Biochemist: The target is arsenate reductase from Psittacicella, possibly just one domain of it: MTESITVYGIKTCTTVRLHIKVLKEQGFNVDFHDYLSQGVDKDKFTQALQDLGWDQVINLRARNFATLGAEAKEYFKQLAQTKNHEFDEKGFALVQEQPRIIKRPLVERNGHFQLN

The starting design is an antibody Fv: VH: DVQLQESGPSLVKPSQTLSLTCSVTGDSISSGFWSWIRKFPGNRLEYMGYVYIGDITFYNPSLKSRISITRDTSKNQYYLDLNSVTTEDTATYYCANADGEYWGQGTLVTVSA VL: DIVLTQSPATLSVTPGNSVSLSCRASQSIEDPLHWYQQKSHESPRLLIKYASHRESGIPSRFRGRGRGTRFRLSINSVETEDFGMYFCQQVRQLPFTFGGGTKLEIK

Backbone model:
């Protein structure tokens, strides 16, 4: 029985492409969700927050994070520092505008995002 | 901000298992993949492998299944075990994150009788 | 495995002059090639990722270019702190591989 994994990221990201390759070689059936062409799904992002938290879903060190305005950067830092797992409308709106700040890849297995 | 540090023995006898720890501060090892790389005398670098989320691993076939990379997310540490070492495994061992942005300082391991 | 061939093995330069280091891949890779500097007794330092993306904090005199099989690292107006080893690494496919290095030394 082939186990399915969904990988979320950006199609042109070489790290994401390599991770998909590795998972397929390990025997998984891999589905890919491209944030740029398919958008950021609210229900799946909410699940990712519940499983991982803002501190693990947002890449505070990304180039695209560094280009955010100071208020937006501080807002995400507060969400991350408090290890918040709850959906936040303002945070989600910012993510939809710049999905490149999401850690990539995020990996979903059996309806849950993985950290072990 | 992010720091990686290798720890473990500097001398290992042939046929024994080389065991190293990488301690990570400033980021969580729960996402992405975390690597071991070694540098032989003569400046040759070899990518040894990684551990990834869900404990998915990759090991360089050159190591002939002697390698195991594991992690403990509660300690924010990951580990290298290299079995049945020979003098050809003498090298400086580095831990590093996926993108190569952060490396540990390296630890020289000498395999000698 | 993808073999990376770096040339020259050693490059002697007077500070203030410019140099270009070569990395050639045994098969086409797109652009997932990284450049590292390693000075004596230090860990590798990432300079350039994805062939041309300079890392934060790396001086603008370091520039990468290339795609496919041929890649170059340029250093304009070499400074004394730039001497050391330079390695390329491909992360196109597993196992990831490194070039053999170029030693940049004072002329």
């Amino acid at each position: 029985m082939t186990e399915s994994i969904t990988v979320y990221g950006i199609k042109t990201c070489t790290t994401v492409r390599l991770h998909i390759k590795v998972l397929k070689e390990q025997g998984f059936n891999v589905d890919f969700h491209d944030y740029l062409s398919q958008g950021v799904d609210k229900d799946k992002f909410t699940q990712a927050l519940q499983d991982l938290g803002w501190d693990q879903v947002i890449n505070l060190r990304a180039r695209n994070f560094a280009t955010l305005g100071a208020e937006a950067k501080e807002y995400f830092k507060q969400l991350a520092q408090t290890k918040n797992h709850e959906f936040d409308e303002k945070g989600f709106a910012l993510v939809q505008e710049q999905p490149r700040i999401i850690k990539r890849p995020l990996v979903e297995r059996n309806g849950h995002f993985q950290l072990n | 901000d992010v720091q990686l540090q290798e720890s473990g023995p500097s001398l290992v006898k042939p046929s024994q298992t080389l065991s190293l720890t990488c301690s990570v501060t400033g980021d969580s090892i729960s996402s992405g993949f975390w690597s071991w790389i070694r540098k032989f005398p003569g400046n040759r670098l070899e990518y040894m492998g990684y551990v990834y989320i869900g404990d998915i691993t990759f090991y360089n076939p050159s190591l002939k299944s002697r390698i195991s990379i594991t992690r403990d997310t509660s300690k924010n540490q990951y580990y290298l075990d290299l079995n049945s070492v020979t003098t050809e495994d003498t090298a400086t061992y580095y831990c590093a994150n996926a993108d190569g942005e952060y490396w540990g300082q390296g630890t020289l391991v000498t395999v000698s009788a | 495995d993808i073999v990376l061939t770096q040339s020259p093995a050693t490059l002697s330069v007077t500070p203030g002059n410019s140099v270009s280091l070569s990395c050639r891949a045994s098969q086409s890779i797109e652009d997932p090639l990284h450049w590292y500097q390693q000075k004596s007794h230090e860990s590798p330092r990432l300079l350039i990722k994805y062939a041309s993306h300079r890392e934060s904090g790396i001086p603008s005199r370091f520039r990468g270019r290339g795609r496919g099989t041929r890649f170059r690292l340029s250093i304009n107006s070499v400074e004394t702190e730039d001497f050391g080893m330079y390695f390329c690494q491909q992360v196109r496919q597993l196992p990831f591989t490194f070039g053999g290095g170029t030693k940049l030394e004072i002329k």

How does it sit?

Structural biologist: Every structure and outcome here is a prediction, with no measured affinity behind it. Numbering runs sequentially along each chain, not by an antibody scheme.

The Fv lies along a target helix. Heavy-chain Phe33 and Tyr52 rest against target His19, with Tyr52 also hydrogen-bonding to it, while heavy-chain Tyr50 meets Val22. Light-chain Tyr50 and Phe96 cover target Thr14 and Leu18, respectively. Beyond the helix, heavy-chain Ile53 lies on target Val107 and Gln114, and heavy-chain Asp27 forms salt bridges with Arg61 and Lys103.

Biochemist: What does light-chain p.Pro32Glu do, in CDR-L1?

Structural biologist: Predicted affinity increases. The proline makes no consistent contact, whereas glutamate forms a salt bridge with target Lys21, and the light-chain Arg92 backbone gains a hydrogen bond to that lysine. Pairing the charges probably outweighs the loss of heavy-chain Phe33's contact with target His19. This design becomes the parent, on which the next edit is made.

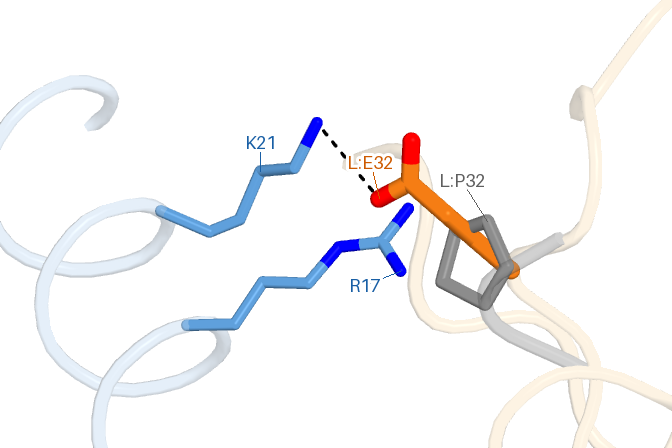
Light-chain p.Pro32Glu with target Arg17 and Lys21, the earlier binder overlaid on the new pose; close-ups show the old side chain in gray, the new in orange and target residues in blue. These views use one predicted model apiece and draw its polar contacts as dashes; the text counts only contacts that most of the models share.

Biochemist: And heavy-chain p.Ala98Trp, in CDR-H3?

Structural biologist: It is expected to hurt badly. Alanine only grazes target Leu18 and His19, and the tryptophan variant cannot be placed reliably. There may be too little room for an indole beside the helix. The parent stays.

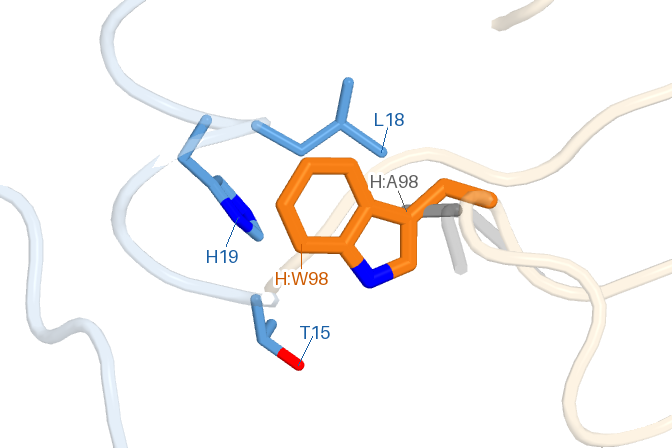
Heavy-chain p.Ala98Trp with target Thr15, Leu18 and His19.

Biochemist: What about heavy-chain p.Phe58Tyr, in CDR-H2?

Structural biologist: Predicted affinity decreases sharply, so the edit is dropped. Phenylalanine just brushes target Gln26, yet adding a hydroxyl leaves the binding arrangement uncertain. So faint a contact doesn't explain the size of the effect.

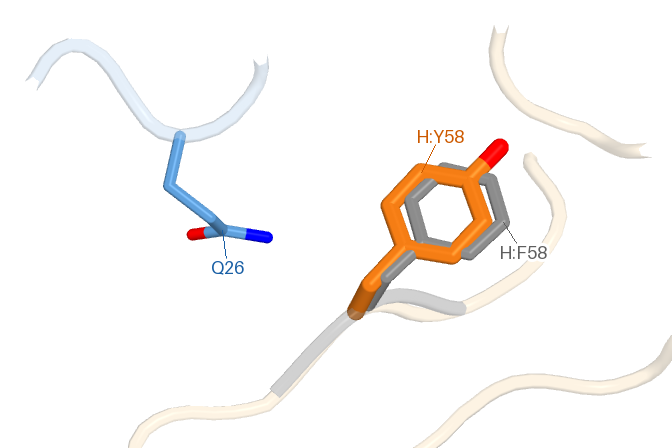
Heavy-chain p.Phe58Tyr with target Gln26, the variant overlaid on the parent's pose.

Biochemist: How does heavy-chain p.Asp99Glu fare, in CDR-H3?

Structural biologist: Predicted affinity is essentially unchanged. Both acids lie against target Thr15 and hydrogen-bond to it, so the extra methylene seems tolerated without adding anything. Aspartate stays.

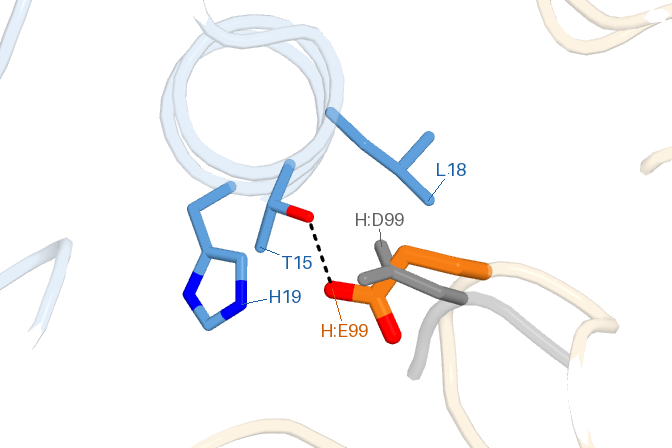
Heavy-chain p.Asp99Glu with target Thr15, Leu18 and His19.

Biochemist: Next is heavy-chain p.Gly32Arg, in CDR-H1.

Structural biologist: That is expected to be a weaker binder. Arginine, like glycine, only skims target His19. Heavy-chain Phe33 regains its contact with the histidine, but heavy-chain Tyr52 and light-chain Phe96 lose theirs with target Val22. A long, positive side chain may unsettle its neighbours while finding no partner. It is not kept.

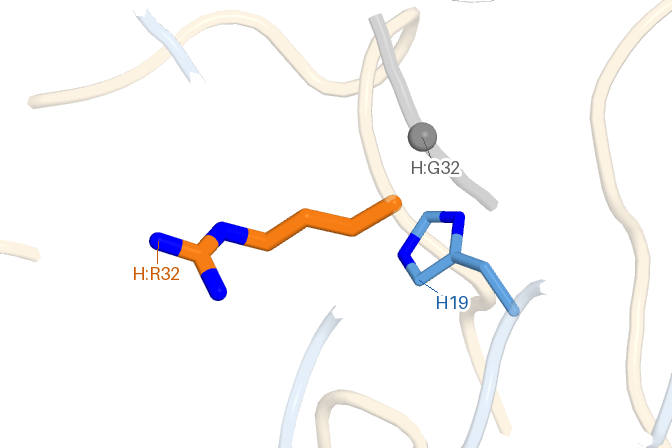
Heavy-chain p.Gly32Arg with target His19.

Biochemist: What happens with heavy-chain p.Tyr52Arg, in CDR-H2?

Structural biologist: Predicted affinity decreases. Tyrosine hydrogen-bonds to target His19 and nestles against His19, Val22 and Leu23, while arginine keeps only glancing contact with the first two. The Fv shifts: heavy-chain Asp99 gains backbone partners at target Thr14 and Thr15, but heavy-chain Tyr50 lets go of Val22 and Gln26, and heavy-chain Gly26 of Arg61. A flexible charge is probably a poor substitute for a ring on this largely nonpolar patch, and tyrosine remains.

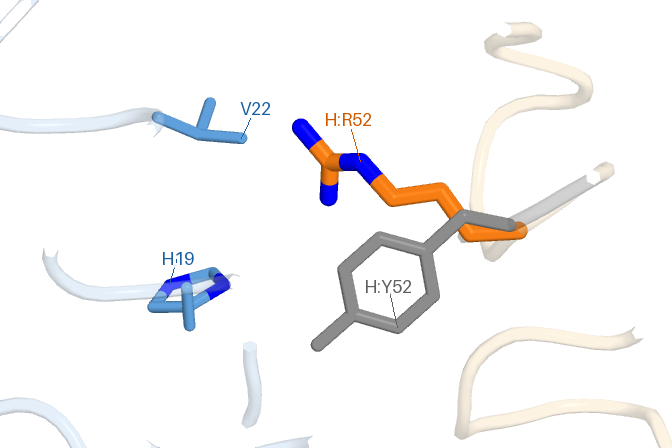
Heavy-chain p.Tyr52Arg with target His19 and Val22, the earlier binder overlaid on the new pose.

Biochemist: And light-chain p.Arg92Lys, in CDR-L3?

Structural biologist: This is expected to hurt, so arginine stays. The backbone hydrogen bond to target Lys21 survives, and the close approach of like charges there disappears, but light-chain Phe96 comes away from target Val22. That lost packing may contribute, though the local contacts don't explain the decline.

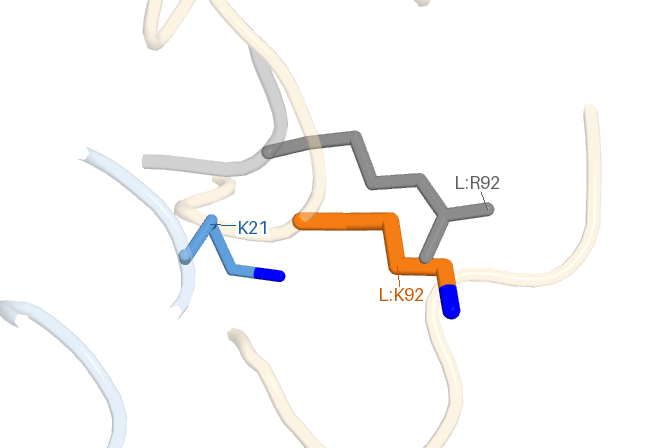
Light-chain p.Arg92Lys with target Lys21.

Biochemist: What does heavy-chain p.Ile56Leu give, in CDR-H2?

Structural biologist: A stronger binder is expected, and it becomes the parent. Both isomers sit against target Gln26 and Phe28, where the helix ends. Leucine branches farther from the backbone and may fit better, but the contacts themselves show no difference.

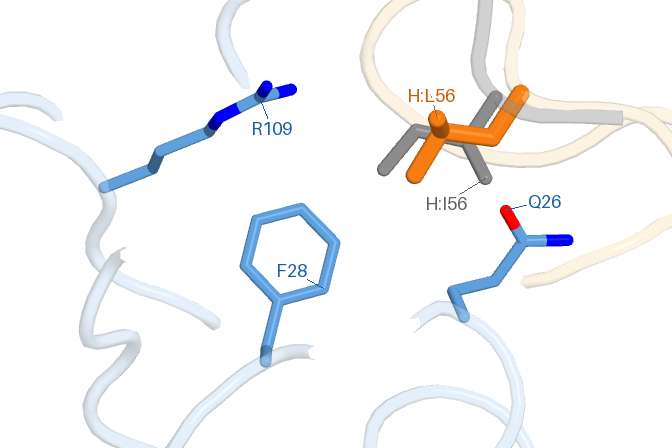
Heavy-chain p.Ile56Leu with target Gln26, Phe28 and Arg109.

Biochemist: How about light-chain p.Gln93Arg, in CDR-L3?

Structural biologist: It is expected to make little difference. Glutamine has no lasting contact, and arginine just reaches target Glu25 without forming a salt bridge. Merely bringing opposite charges near each other seems insufficient. The parent stands.

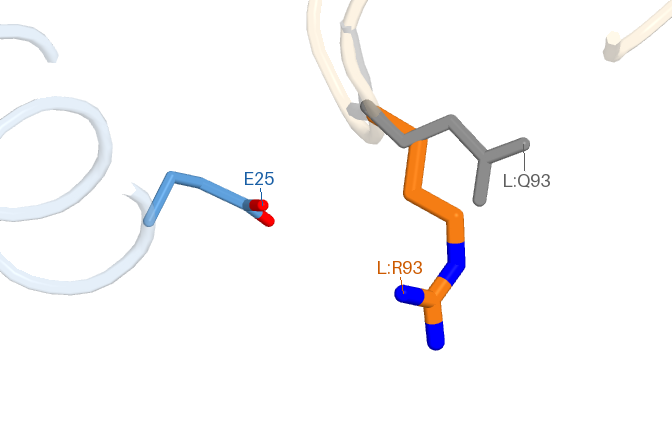
Light-chain p.Gln93Arg with target Glu25.

Biochemist: Then light-chain p.Arg92Tyr?

Structural biologist: Predicted affinity holds about level. Tyrosine keeps the backbone hydrogen bond to target Lys21 and removes the neighbouring positive charge. Light-chain Glu32 gains a salt bridge with target Arg17, and heavy-chain Ser30 a hydrogen bond to the target Leu115 backbone. Those additions bring no clear benefit, and the edit is left out.

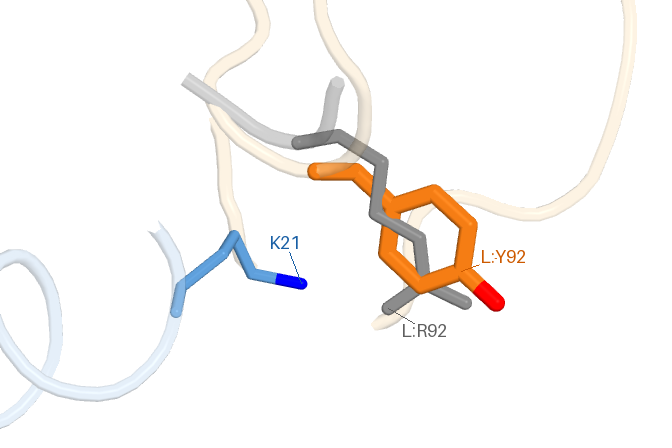
Light-chain p.Arg92Tyr with target Lys21.

Biochemist: What comes of heavy-chain p.Ala98Gly?

Structural biologist: It is expected to help. Alanine grazes target Leu18 and His19, glycine only Leu18. Heavy-chain Phe33 settles back onto His19, although heavy-chain Tyr52 loses its hydrogen bond there. Taken with the tryptophan result, this suggests a tight spot where removing even a methyl lets neighbours fit better. This is the new parent.

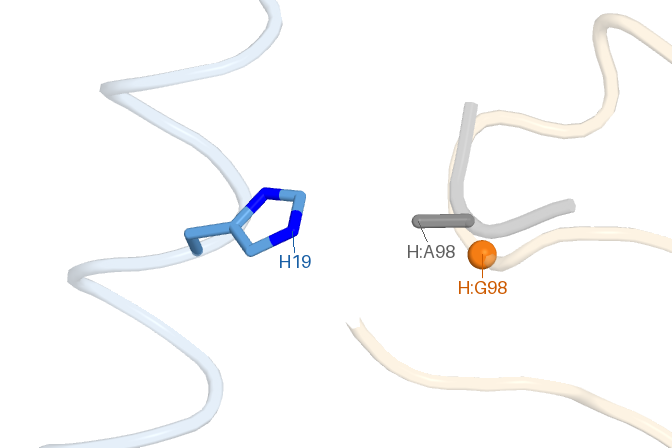
Heavy-chain p.Ala98Gly with target His19.

Biochemist: And light-chain p.Arg92Tyr on this parent?

Structural biologist: Again, predicted affinity hardly moves. The backbone bond to target Lys21 persists, and light-chain Glu32 once more picks up target Arg17. Since neither tyrosine nor lysine improves on arginine, repulsion from Lys21 is probably not limiting. Arginine is retained.

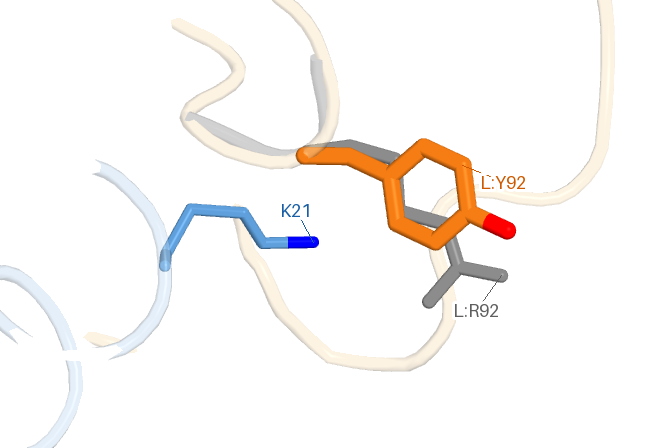
Light-chain p.Arg92Tyr with target Lys21.

Biochemist: What about heavy-chain p.Leu56Lys?

Structural biologist: A much weaker binder is expected. Leucine lies against target Gln26 and Phe28, but lysine holds no stable contact. Heavy-chain Ile53 also loses target Val107, and light-chain Phe96 loses Val22. The site appears to need a branched, nonpolar side chain, whereas a charged one would favor water. Leucine stays.

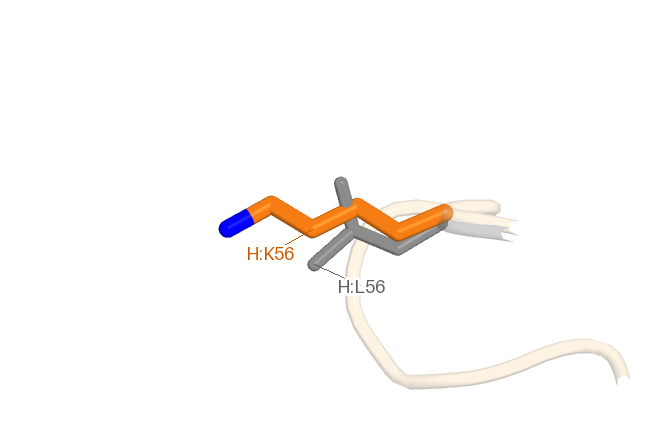
Heavy-chain p.Leu56Lys, the earlier binder overlaid on the new pose, with no target residue near enough to draw.

Biochemist: How does heavy-chain p.Gly32Asp turn out?

Structural biologist: Predicted affinity increases, and the edit is carried forward. Where glycine only skims target His19, aspartate hydrogen-bonds to it, and heavy-chain Tyr52 recovers its own bond to that histidine. A short carboxylate can accept a hydrogen bond from the imidazole, which may explain why it suits this position better than arginine.

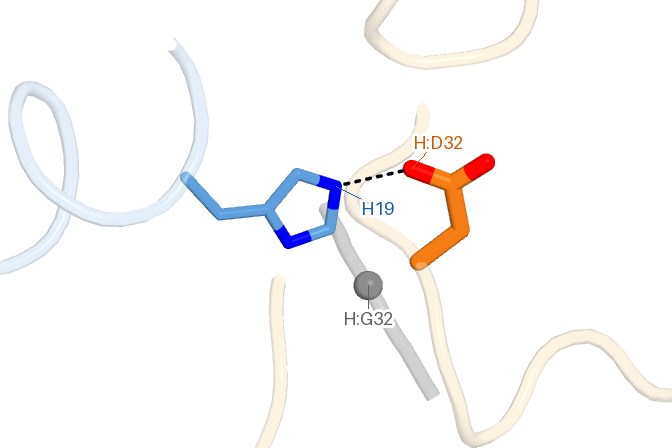
Heavy-chain p.Gly32Asp with target His19.

Biochemist: And heavy-chain p.Ile53Phe, in CDR-H2?

Structural biologist: No appreciable change in affinity is predicted. Phenylalanine keeps isoleucine's contacts with target Val107 and Gln114 and extends to Ile5 and Leu23. There seems to be room for a ring, but the wider coverage earns nothing, so isoleucine remains.

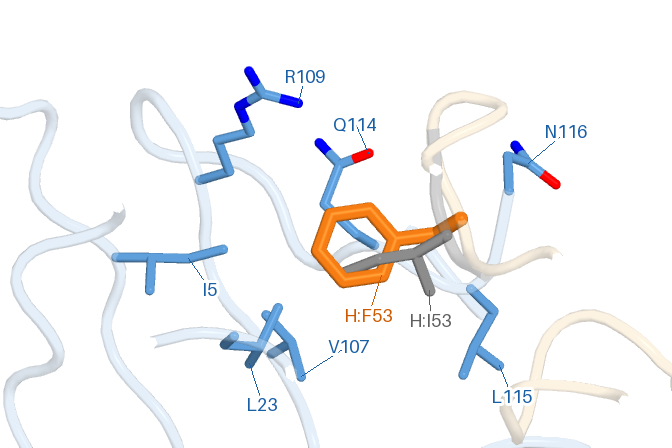
Heavy-chain p.Ile53Phe with target Ile5, Leu23, Val107, Arg109, Gln114, Leu115 and Asn116.

Biochemist: What does heavy-chain p.Tyr102Asn do, in CDR-H3?

Structural biologist: It is expected to be roughly neutral. Tyrosine only brushes target Arg61, and asparagine makes no regular contact, so the ring probably contributes little. The parent is unchanged.

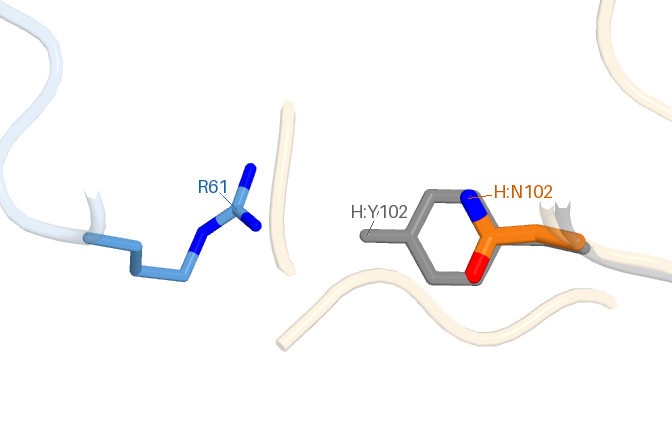
Heavy-chain p.Tyr102Asn with target Arg61.

Biochemist: And heavy-chain p.Gly26Tyr, in CDR-H1?

Structural biologist: Predicted affinity stays much the same. Either residue has only marginal contact with target Arg61, suggesting that the ring finds no surface to use at this edge. Glycine is kept.

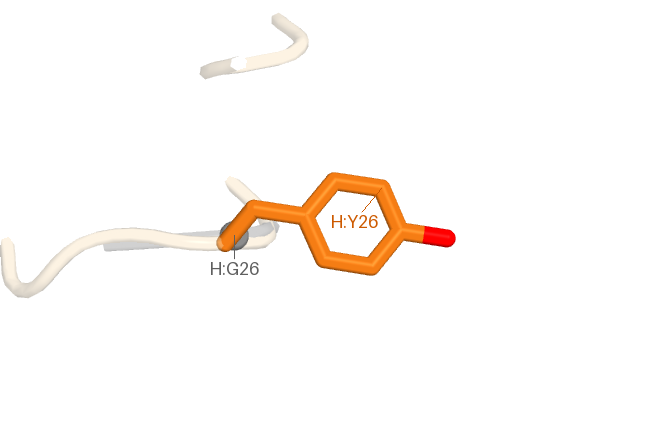
Heavy-chain p.Gly26Tyr, with no target residue near enough to draw.

Biochemist: Which design comes out best?

Structural biologist: The one combining light-chain p.Pro32Glu with heavy-chain p.Ile56Leu, p.Ala98Gly and p.Gly32Asp. It is expected to be a far stronger binder than the start, and its interface is modelled with confidence.

Its sequence is: VH: DVQLQESGPSLVKPSQTLSLTCSVTGDSISSDFWSWIRKFPGNRLEYMGYVYIGDLTFYNPSLKSRISITRDTSKNQYYLDLNSVTTEDTATYYCANGDGEYWGQGTLVTVSA VL: DIVLTQSPATLSVTPGNSVSLSCRASQSIEDELHWYQQKSHESPRLLIKYASHRESGIPSRFRGRGRGTRFRLSINSVETEDFGMYFCQQVRQLPFTFGGGTKLEIK

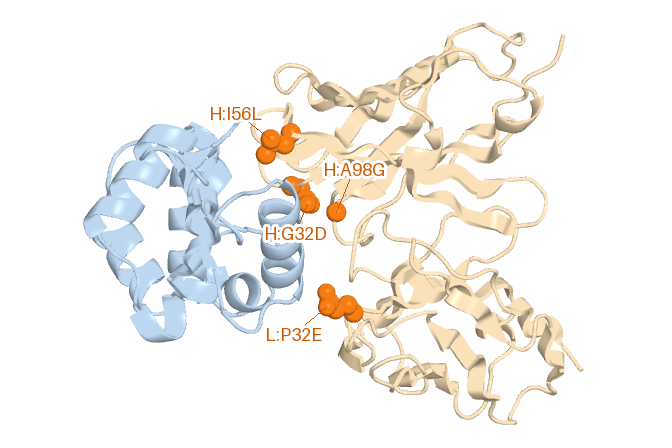
The whole final complex, with the target in pale blue, the binder in pale orange and side chains that differ from the start as orange spheres.

Biochemist: So what does this target want from a binder?

Structural biologist: The predictions favor aromatic and nonpolar cover along its helix: heavy-chain Phe33, Tyr50 and Tyr52 and light-chain Phe96 over the surface formed by target Leu18, His19, Val22 and Leu23. Alongside, they favor leucine at heavy-chain 56 against target Gln26 and Phe28, and isoleucine or phenylalanine at heavy-chain 53 against Val107.

Acids with a direct partner complete the modelled interface. Heavy-chain Asp32 meets target His19, heavy-chain Asp27 meets Arg61 and Lys103, and either acid at heavy-chain 99 meets Thr15. Light-chain Asp31 and Glu32 pair with target Arg17 and Lys21, respectively.

The predictions also favor glycine over bulk at heavy-chain 98, and phenylalanine over tyrosine at heavy-chain 58. They argue against positive side chains at heavy-chain 32, 52 and 56, and against lysine at light-chain 92.